# Side-chain replacements in a minibinder for a phosphotransferase IIA component

The target was a mannitol/fructose-specific IIA component (Ntr-type) of the phosphotransferase system: MNLVELLTPDRVCLNLPGNNKQEIIQSLLDLACATGKVSDKDAALHSVLQRESRMSTGMEFGVAIPHGKTDAVAELLAFLALKPEGVDFDALDGSRSRIFLFTLSPLARKGPHVQFLTDVSRLLTRAELREQLLTAETPQQAVDILLSGLPR

The starting design was a 94-residue minibinder: MTRAERRIERFIERFAERAPDFLASPEAFQRFLDREADRARRRLRRRGVPDPEEIIDDARLIIAAPFYLTGGRRPFPPSLRAVLEYFARAFLAA

A model of the two together, with the target as the first chain:
């Protein structure tokens, strides 16, 4: 699956609720469960919390990549969640996180997960694209902004 | 500096030498990660780590974001440095 197939407008949240890391992760799980594609919410939540405890997934420029490996999903699910005011997500550079690339992947599926994160991270190196995303007024607009950064 | 620390620094130096190639070619980056994963799998199995694939998969997954996000420029930013050290410890630590 590619970026266009994974990040449809229903996978976008413009104003992610939550005032701390735990609440943010809970809100991300709520977003995933709303798709109807998570067969066991507690297993999915546990997988994300376990992963995050090994090393924070909060990165530079307000970008975070929280994720879980769990057979509670049948295929890779990907979400773009925005919090323009930022939140403390224990980012490795000490910054507040504003752009969350949330993913859930089955245990046996490795390639699409890595490819998705590679593709989106290349797009997000551009500061103007990150700022445009944070001002998007609709989920479709956010998707269109991301896709405008693809080569050609 | 300990033996483990020297190996971690050498890994980071090798990665830094190839960073321009990896920025220009995600395929070259994936080949590099595949080679390092193969070396790590052999090492982890010899040490008796139960399920080395979980460690390897996690390391491959989380290195891409900070690398491409920051453009791989030196000095490496904190998240890329932390992830490279995490990768090296998972794969090289005795």
């Amino acid at each position: 699956m590619n970026l266009v197939e994974l990040l449809t407008p229903d996978r976008v949240c413009l104003n992610l609720p939550g005032n701390n890391k735990q609440e943010i992760i809970q809100s991300l799980l709520d977003l995933a469960c709303a798709t109807g594609k998570v067969s066991d919410k507690d297993a999915a939540l546990h997988s994300v919390l376990q992963r995050e405890s090994r090393m924070s997934t909060g990165m530079e420029f307000g970008v975070a990549i929280p994720h879980g490996k769990t057979d509670a999903v049948a295929e890779l699910l990907a979400f773009l969640a925005l919090k323009p005011e930022g939140v403390d997500f224990d980012a490795l550079d000490g910054s507040r996180s504003r752009i969350f690339l949330f993913t859930l992947s089955p245990l046996a599926r490795k390639g699409p997960h890595v490819q998705f994160l590679t593709d989106v991270s290349r797009l997000l190196t551009r500061a103007e694209l990150r700022e445009q995303l944070l001002t998007a007024e609709t989920p479709q607009q956010a998707v269109d902004i991301l896709l405008s950064g693809l080569p050609r | 500096m300990t033996r483990a620390e020297r190996r971690i620094e050498r890994f980071i130096e090798r990665f830094a030498e190839r960073a321009p190639d990896f920025l220009a070619s995600p395929e070259a980056f994936q080949r590099f990660l595949d080679r390092e994963a193969d070396r790590a799998r052999r090492r982890l199995r010899r040490r008796g780590v139960p399920d080395p694939e979980e460690i390897i998969d996690d390391a491959r997954l989380i290195i891409a974001a900070p690398f491409y996000l920051t453009g791989g420029r030196r000095p490496f930013p904190p998240s890329l440095r932390a992830v490279l050290e995490y990768f090296a410890r998972a794969f090289l630590a005795a």

The site combined a nonpolar patch (target Met55, Met59, Phe61, Val63 and Ile65) with charged residues, including target Arg51, Arg54, Glu60 and Arg122. The binder faced it mainly with helices 3 and 4. All structures here were modeled, so every effect on binding is a prediction. Each variant was built on and compared with the reference, the best design up to that point.

## 1. I62F, L69H and P77K

Binder Ile62 lay against target Arg51 and Ile65, and Pro77 against target Glu60. Leu69 met target Glu60, Phe61, Val63 and Leu124.

The predicted effect was strongly negative. Phe62 reached both target methionines, but His69 kept only target Phe61 and lost a backbone hydrogen bond to target Thr125. Polar histidine may suit this pocket poorly, though the other replacements could have contributed.

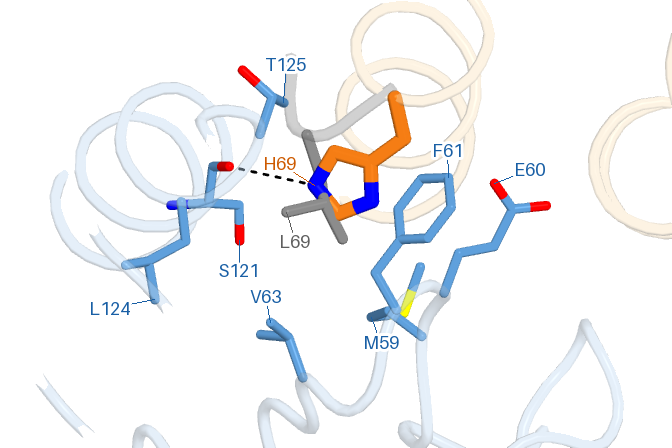
L69H near target Phe61, Val63 and Leu124, with the old side chain gray, the new one orange and target residues blue. Each close-up shows one of several predicted models, with close polar atoms joined by dashes; the text counts only contacts that most of the models share.

## 2. V83A

Val83, in binder helix 4, rested on target Met55.

Alanine was predicted to strengthen binding, and this variant became the reference. Ala83 only grazed that methionine, while binder Ala65 and Leu69 gained target Met59. Removing bulk may have let the helices settle differently.

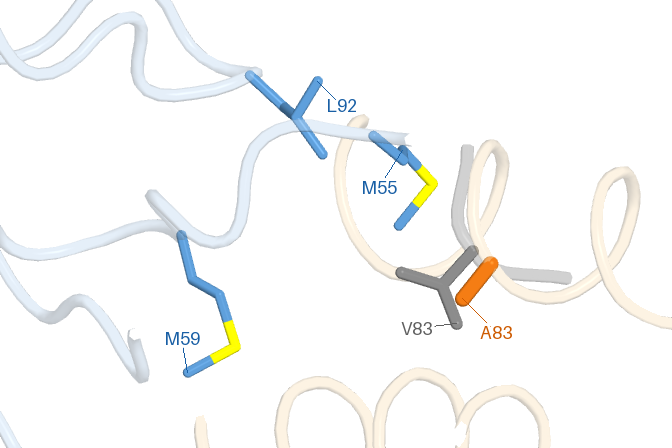
V83A beside target Met55, Met59 and Leu92.

## 3. P26E, D57E and P66S

In the reference, binder Pro26 had no stable partner. Asp57 formed a salt bridge with target Lys69 and touched target Lys110, while Pro66 contacted target Met59.

The predicted effect was positive, and all three were carried forward. Glu26 paired with target Arg122, despite nearby, like-charged target Asp119. Glu57 held no lasting contact and Ser66 made only faint ones. The new salt bridge may have helped, as might removing proline from within helix 3.

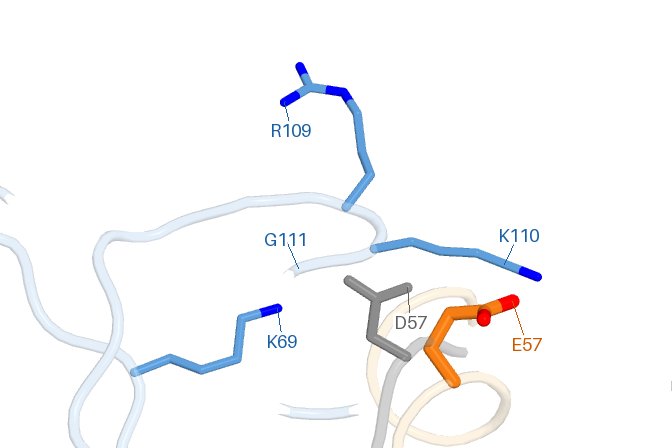
D57E near target Lys69 and Lys110.

## 4. E57Q, Y68S and S79V

Binder Glu57 lacked a regular partner, and Tyr68 leaned on target Arg122. Ser79 touched target Met59 and Leu92 and hydrogen-bonded to target Glu60.

Together, the replacements were predicted to weaken binding greatly. Val79 still touched target Glu60, but the hydrogen bonds were gone, and Ser68 lay against target Thr118, Ser121 and Arg122. Losing the hydroxyl at 79 or the ring at 68 could have been costly.

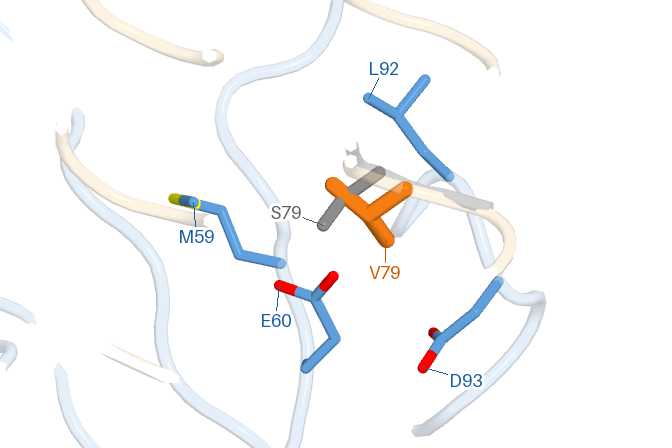
S79V among target Met59, Glu60, Leu92 and Asp93.

## 5. E53W, E54D and T70R

Binder Glu53 made no persistent contact, Glu54 paired with target Arg54, and Thr70 touched target Glu60.

This set had a negative predicted effect. Asp54 preserved the salt bridge, and Trp53 brushed target Lys69. Arg70 lay on target Phe61 without pairing with target Glu60, so its charge apparently went unused.

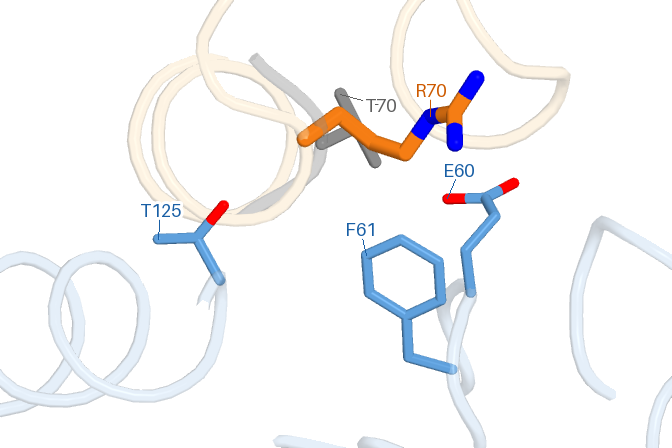
T70R beside target Glu60 and Phe61.

## 6. E26Y, I62V and A64F

Binder Glu26 paired with target Arg122, Ile62 met target Met55, Thr57 and Ile65, and Ala64 skimmed target Thr118.

Predicted binding was essentially unchanged, and the reference stayed. Both new rings reached target Val114, while Val62 retained only target Met55. The added nonpolar contact may have offset the losses.

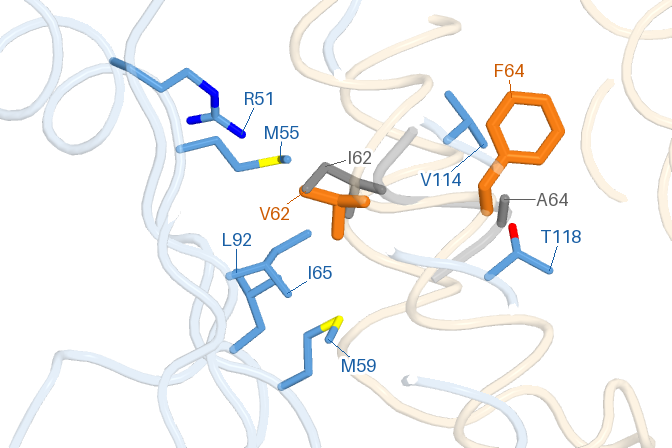
I62V and A64F with target Met55, Ile65, Val114 and Thr118.

## 7. L69F

Binder Leu69 sat among target Met59, Phe61, Val63, Ser121 and Leu124, with its backbone bonded to target Thr125.

Phenylalanine was predicted to weaken binding. It kept those contacts and added others, but binder Ala65 lost target Met59 and binder Thr70 lost target Glu60. The larger, rigid ring probably displaced its neighbors: more contact need not mean a better fit.

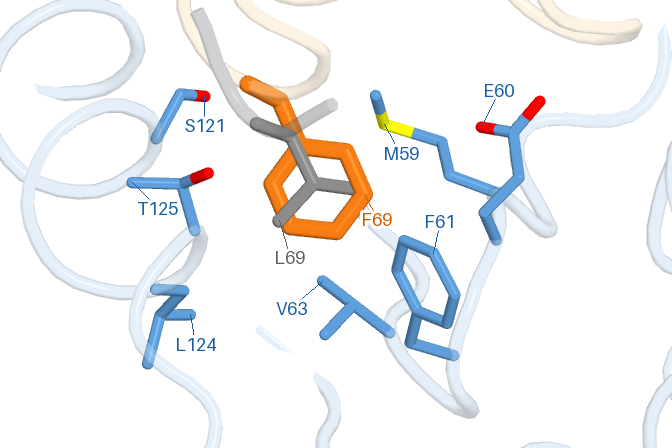
L69F among target Met59, Phe61, Val63 and Leu124.

## 8. E26A, E53Q and L61I

Binder Glu26 bridged to target Arg122, Glu53 was unpaired, and Leu61 touched target His67, Val114 and Leu117.

The predicted effect was neutral, so nothing was kept. Ile61 contacted target His67 and His113, and Ala26 had no partner. As in variant 6, the salt bridge from position 26 seemed dispensable.

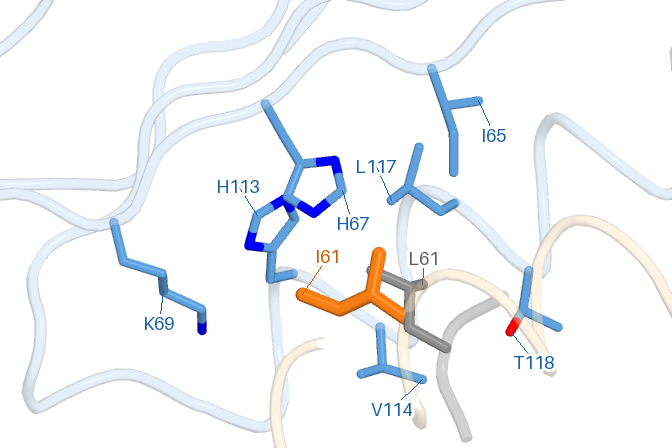
L61I near target His67, His113, Val114 and Leu117.

## 9. D34W, A65H and Y68Q

Binder Asp34 had no consistent target contact, Ala65 touched target Met59, and Tyr68 rested on target Arg122.

A large negative effect was predicted. His65 and Gln68 hydrogen-bonded to target Ser121 and Arg122, respectively, but binder Leu69 lost target Met59 and Ser121. Histidine may have crowded the leucine out of position.

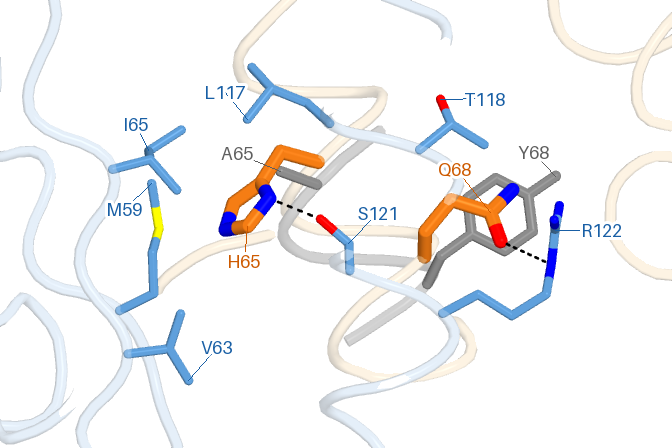
A65H and Y68Q near target Met59, Ser121 and Arg122.

## 10. R60Y, Y68M and P78H

Binder Arg60 had no fixed partner, Tyr68 lay on target Arg122, and Pro78 on target Asp93.

This variant was predicted to weaken binding. Met68 and His78 kept those partners and added target Ser121 and Glu60, respectively, while Tyr60 reached target Val114. These contacts did not explain the decline.

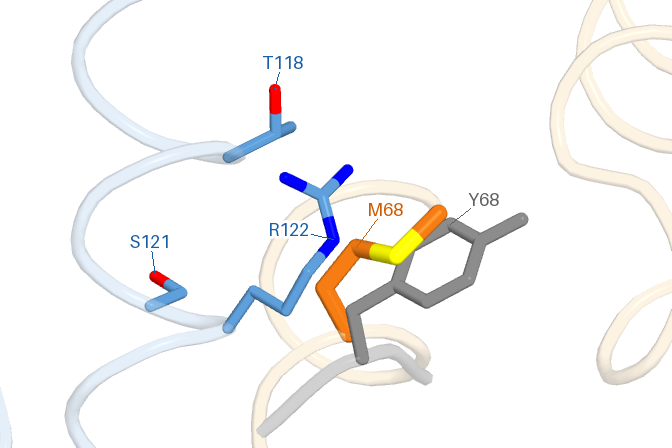
Y68M beside target Ser121 and Arg122.

## 11. E57D, A64Q and P77N

Binder Glu57 was unengaged, Ala64 grazed target Thr118, and loop residue Pro77 touched target Glu60.

The predicted effect was markedly negative. Gln64 hydrogen-bonded to target Thr118, but Asp57 and Asn77 made only light contacts, and binder Glu54 lost its salt bridge to target Arg54. Removing proline may have loosened the loop, though no variant tested that alone.

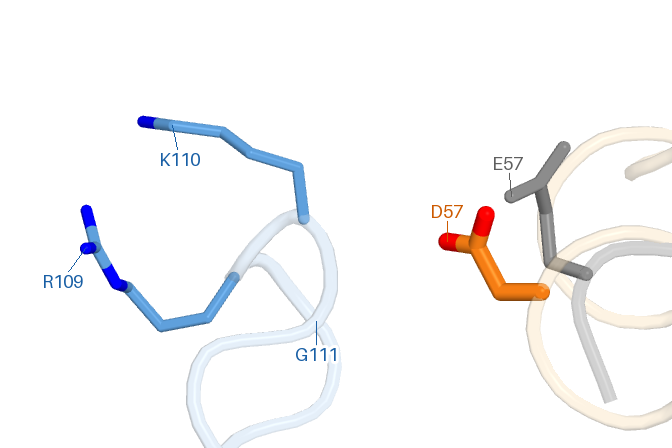
E57D near target Lys110 and Gly111.

## 12. E53K, R60F and A64L

Neither binder Glu53 nor Arg60 held a target contact, and Ala64 just reached target Thr118.

The prediction showed no appreciable change, and the reference stood. Lys53 and Phe60 found no partners, while Leu64 brushed target Val114 and Thr118. These positions seemed peripheral enough to tolerate quite different side chains.

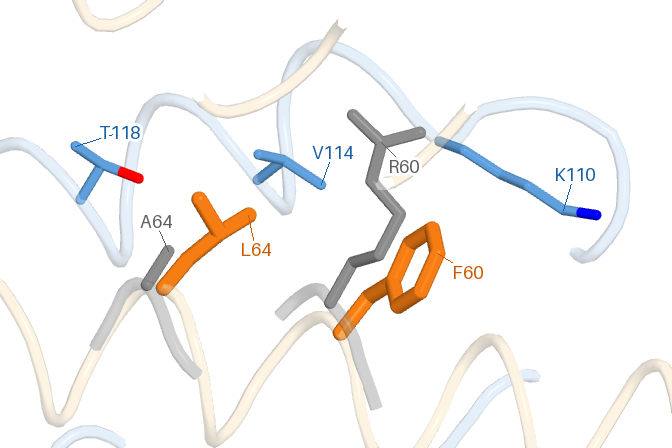
A64L and R60F near target Val114 and Thr118.

## 13. D58W, A64K and L69N

Binder Asp58 formed a salt bridge with target Arg51, Ala64 skimmed target Thr118, and Leu69 filled its nonpolar pocket.

The combination was predicted to weaken binding severely. Trp58 spread across target Arg51, Arg54 and His67 without a charge to pair, and Lys64 lay on target Thr118. Asn69 kept its backbone bond but packed only against target Met59. Lost charge pairing and an underfilled pocket were both plausible causes.

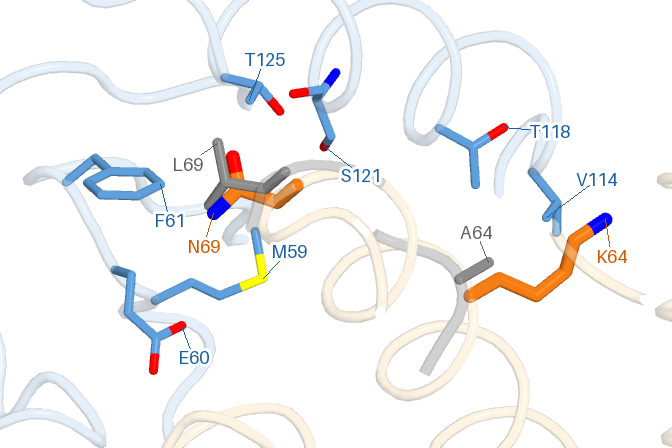
L69N and A64K with target Met59, Phe61 and Thr118.

## 14. D58N, S66A and P78W

Binder Asp58 paired with target Arg51, Ser66 grazed target Met59 and Glu60, and Pro78 touched target Asp93.

Here the predicted effect was negative. Asn58 offered target Arg51 a hydrogen bond in place of the salt bridge. Trp78 added target Leu92, which binder Ala82 lost. The missing charge may have mattered, although Pro78 was also replaced in the weaker variant 10.

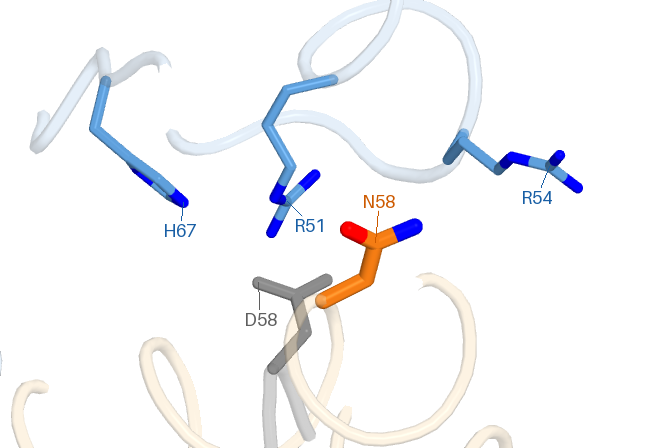
D58N near target Arg51, Arg54 and His67.

## 15. P20E, I62M and R73A

Binder Pro20 and Arg73 had no enduring target contacts, while Ile62 met target Met55, Thr57 and Ile65.

The replacements were predicted to strengthen binding and entered the reference. Met62 kept those partners and added target Met59. Binder Tyr86 gained a hydrogen bond to target Arg54 as binder Glu54 lost its bridge there. Flexible methionine may fit this patch well, but Glu20 and Ala73, though without partners, could have acted indirectly.

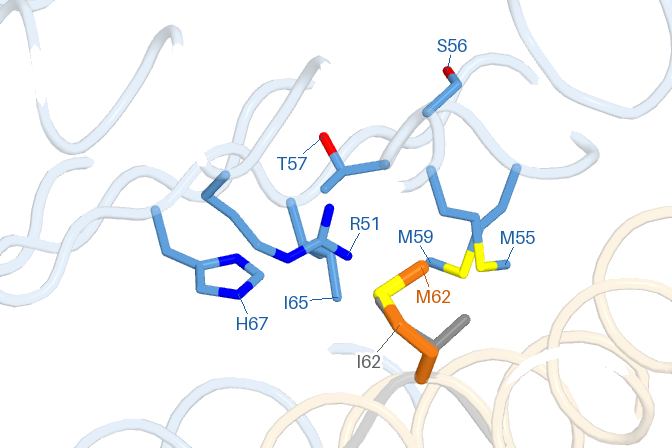
I62M among target Met55, Thr57, Met59 and Ile65.

## 16. A19S

Ala19, in binder helix 1, had no steady partner on the target.

Serine had a negligible predicted effect and was not retained. It also made no contact, as expected for a position away from the interface.

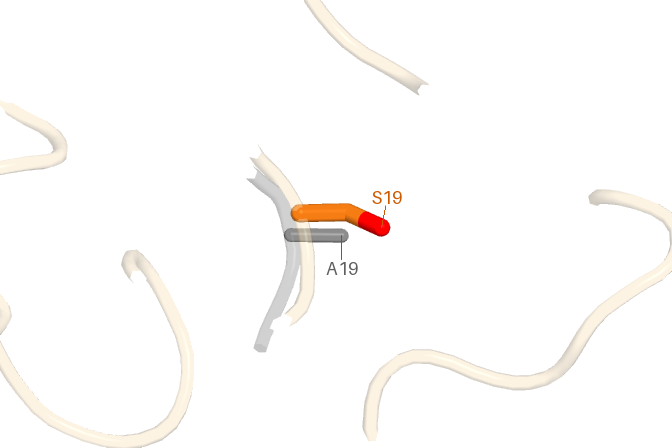
A19S, with no target residue close enough to draw.

## What the target wants from a binder

The best design was variant 15, carrying P20E, P26E, D57E, I62M, P66S, R73A and V83A. It was predicted to bind far better than the start: MTRAERRIERFIERFAERAEDFLASEEAFQRFLDREADRARRRLRRRGVPDPEEIIEDARLMIAASFYLTGGARPFPPSLRAALEYFARAFLAA

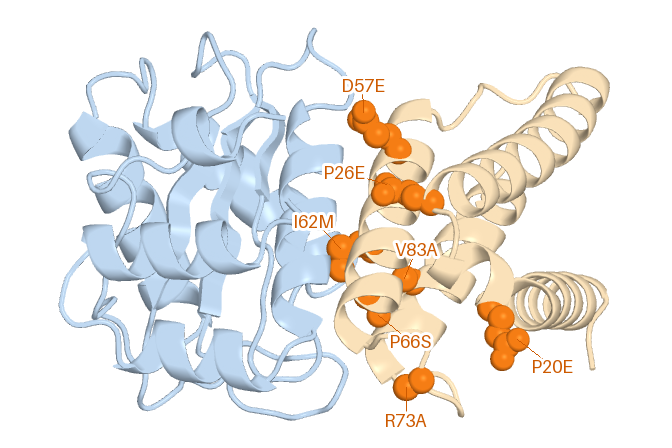
The final complex, with the target pale blue, the binder pale orange and side chains that differ from the start as orange spheres.

The predictions favored a closely fitted nonpolar core on binder helix 3: Leu69 in the pocket around target Phe61, Val63 and Leu124, Met62 against both target methionines, and leucine or isoleucine at 61 beside target His67. Small side chains appeared to suit binder positions 65 and 83.

Around that core, they favored binder Asp58 facing target Arg51 and Arg54, Ser79 hydrogen-bonded to target Glu60, and Tyr68 on target Arg122. In the final model, binder Glu57 also paired with target Lys69. These preferences were less certain, because they came from combined replacements.

The predictions argued against phenylalanine at binder position 69 and, more tentatively, against polar residues there, removing the charge at 58, or replacing Pro77 and Pro78. Added bulk or hydrogen bonds alone did not reliably improve predicted binding.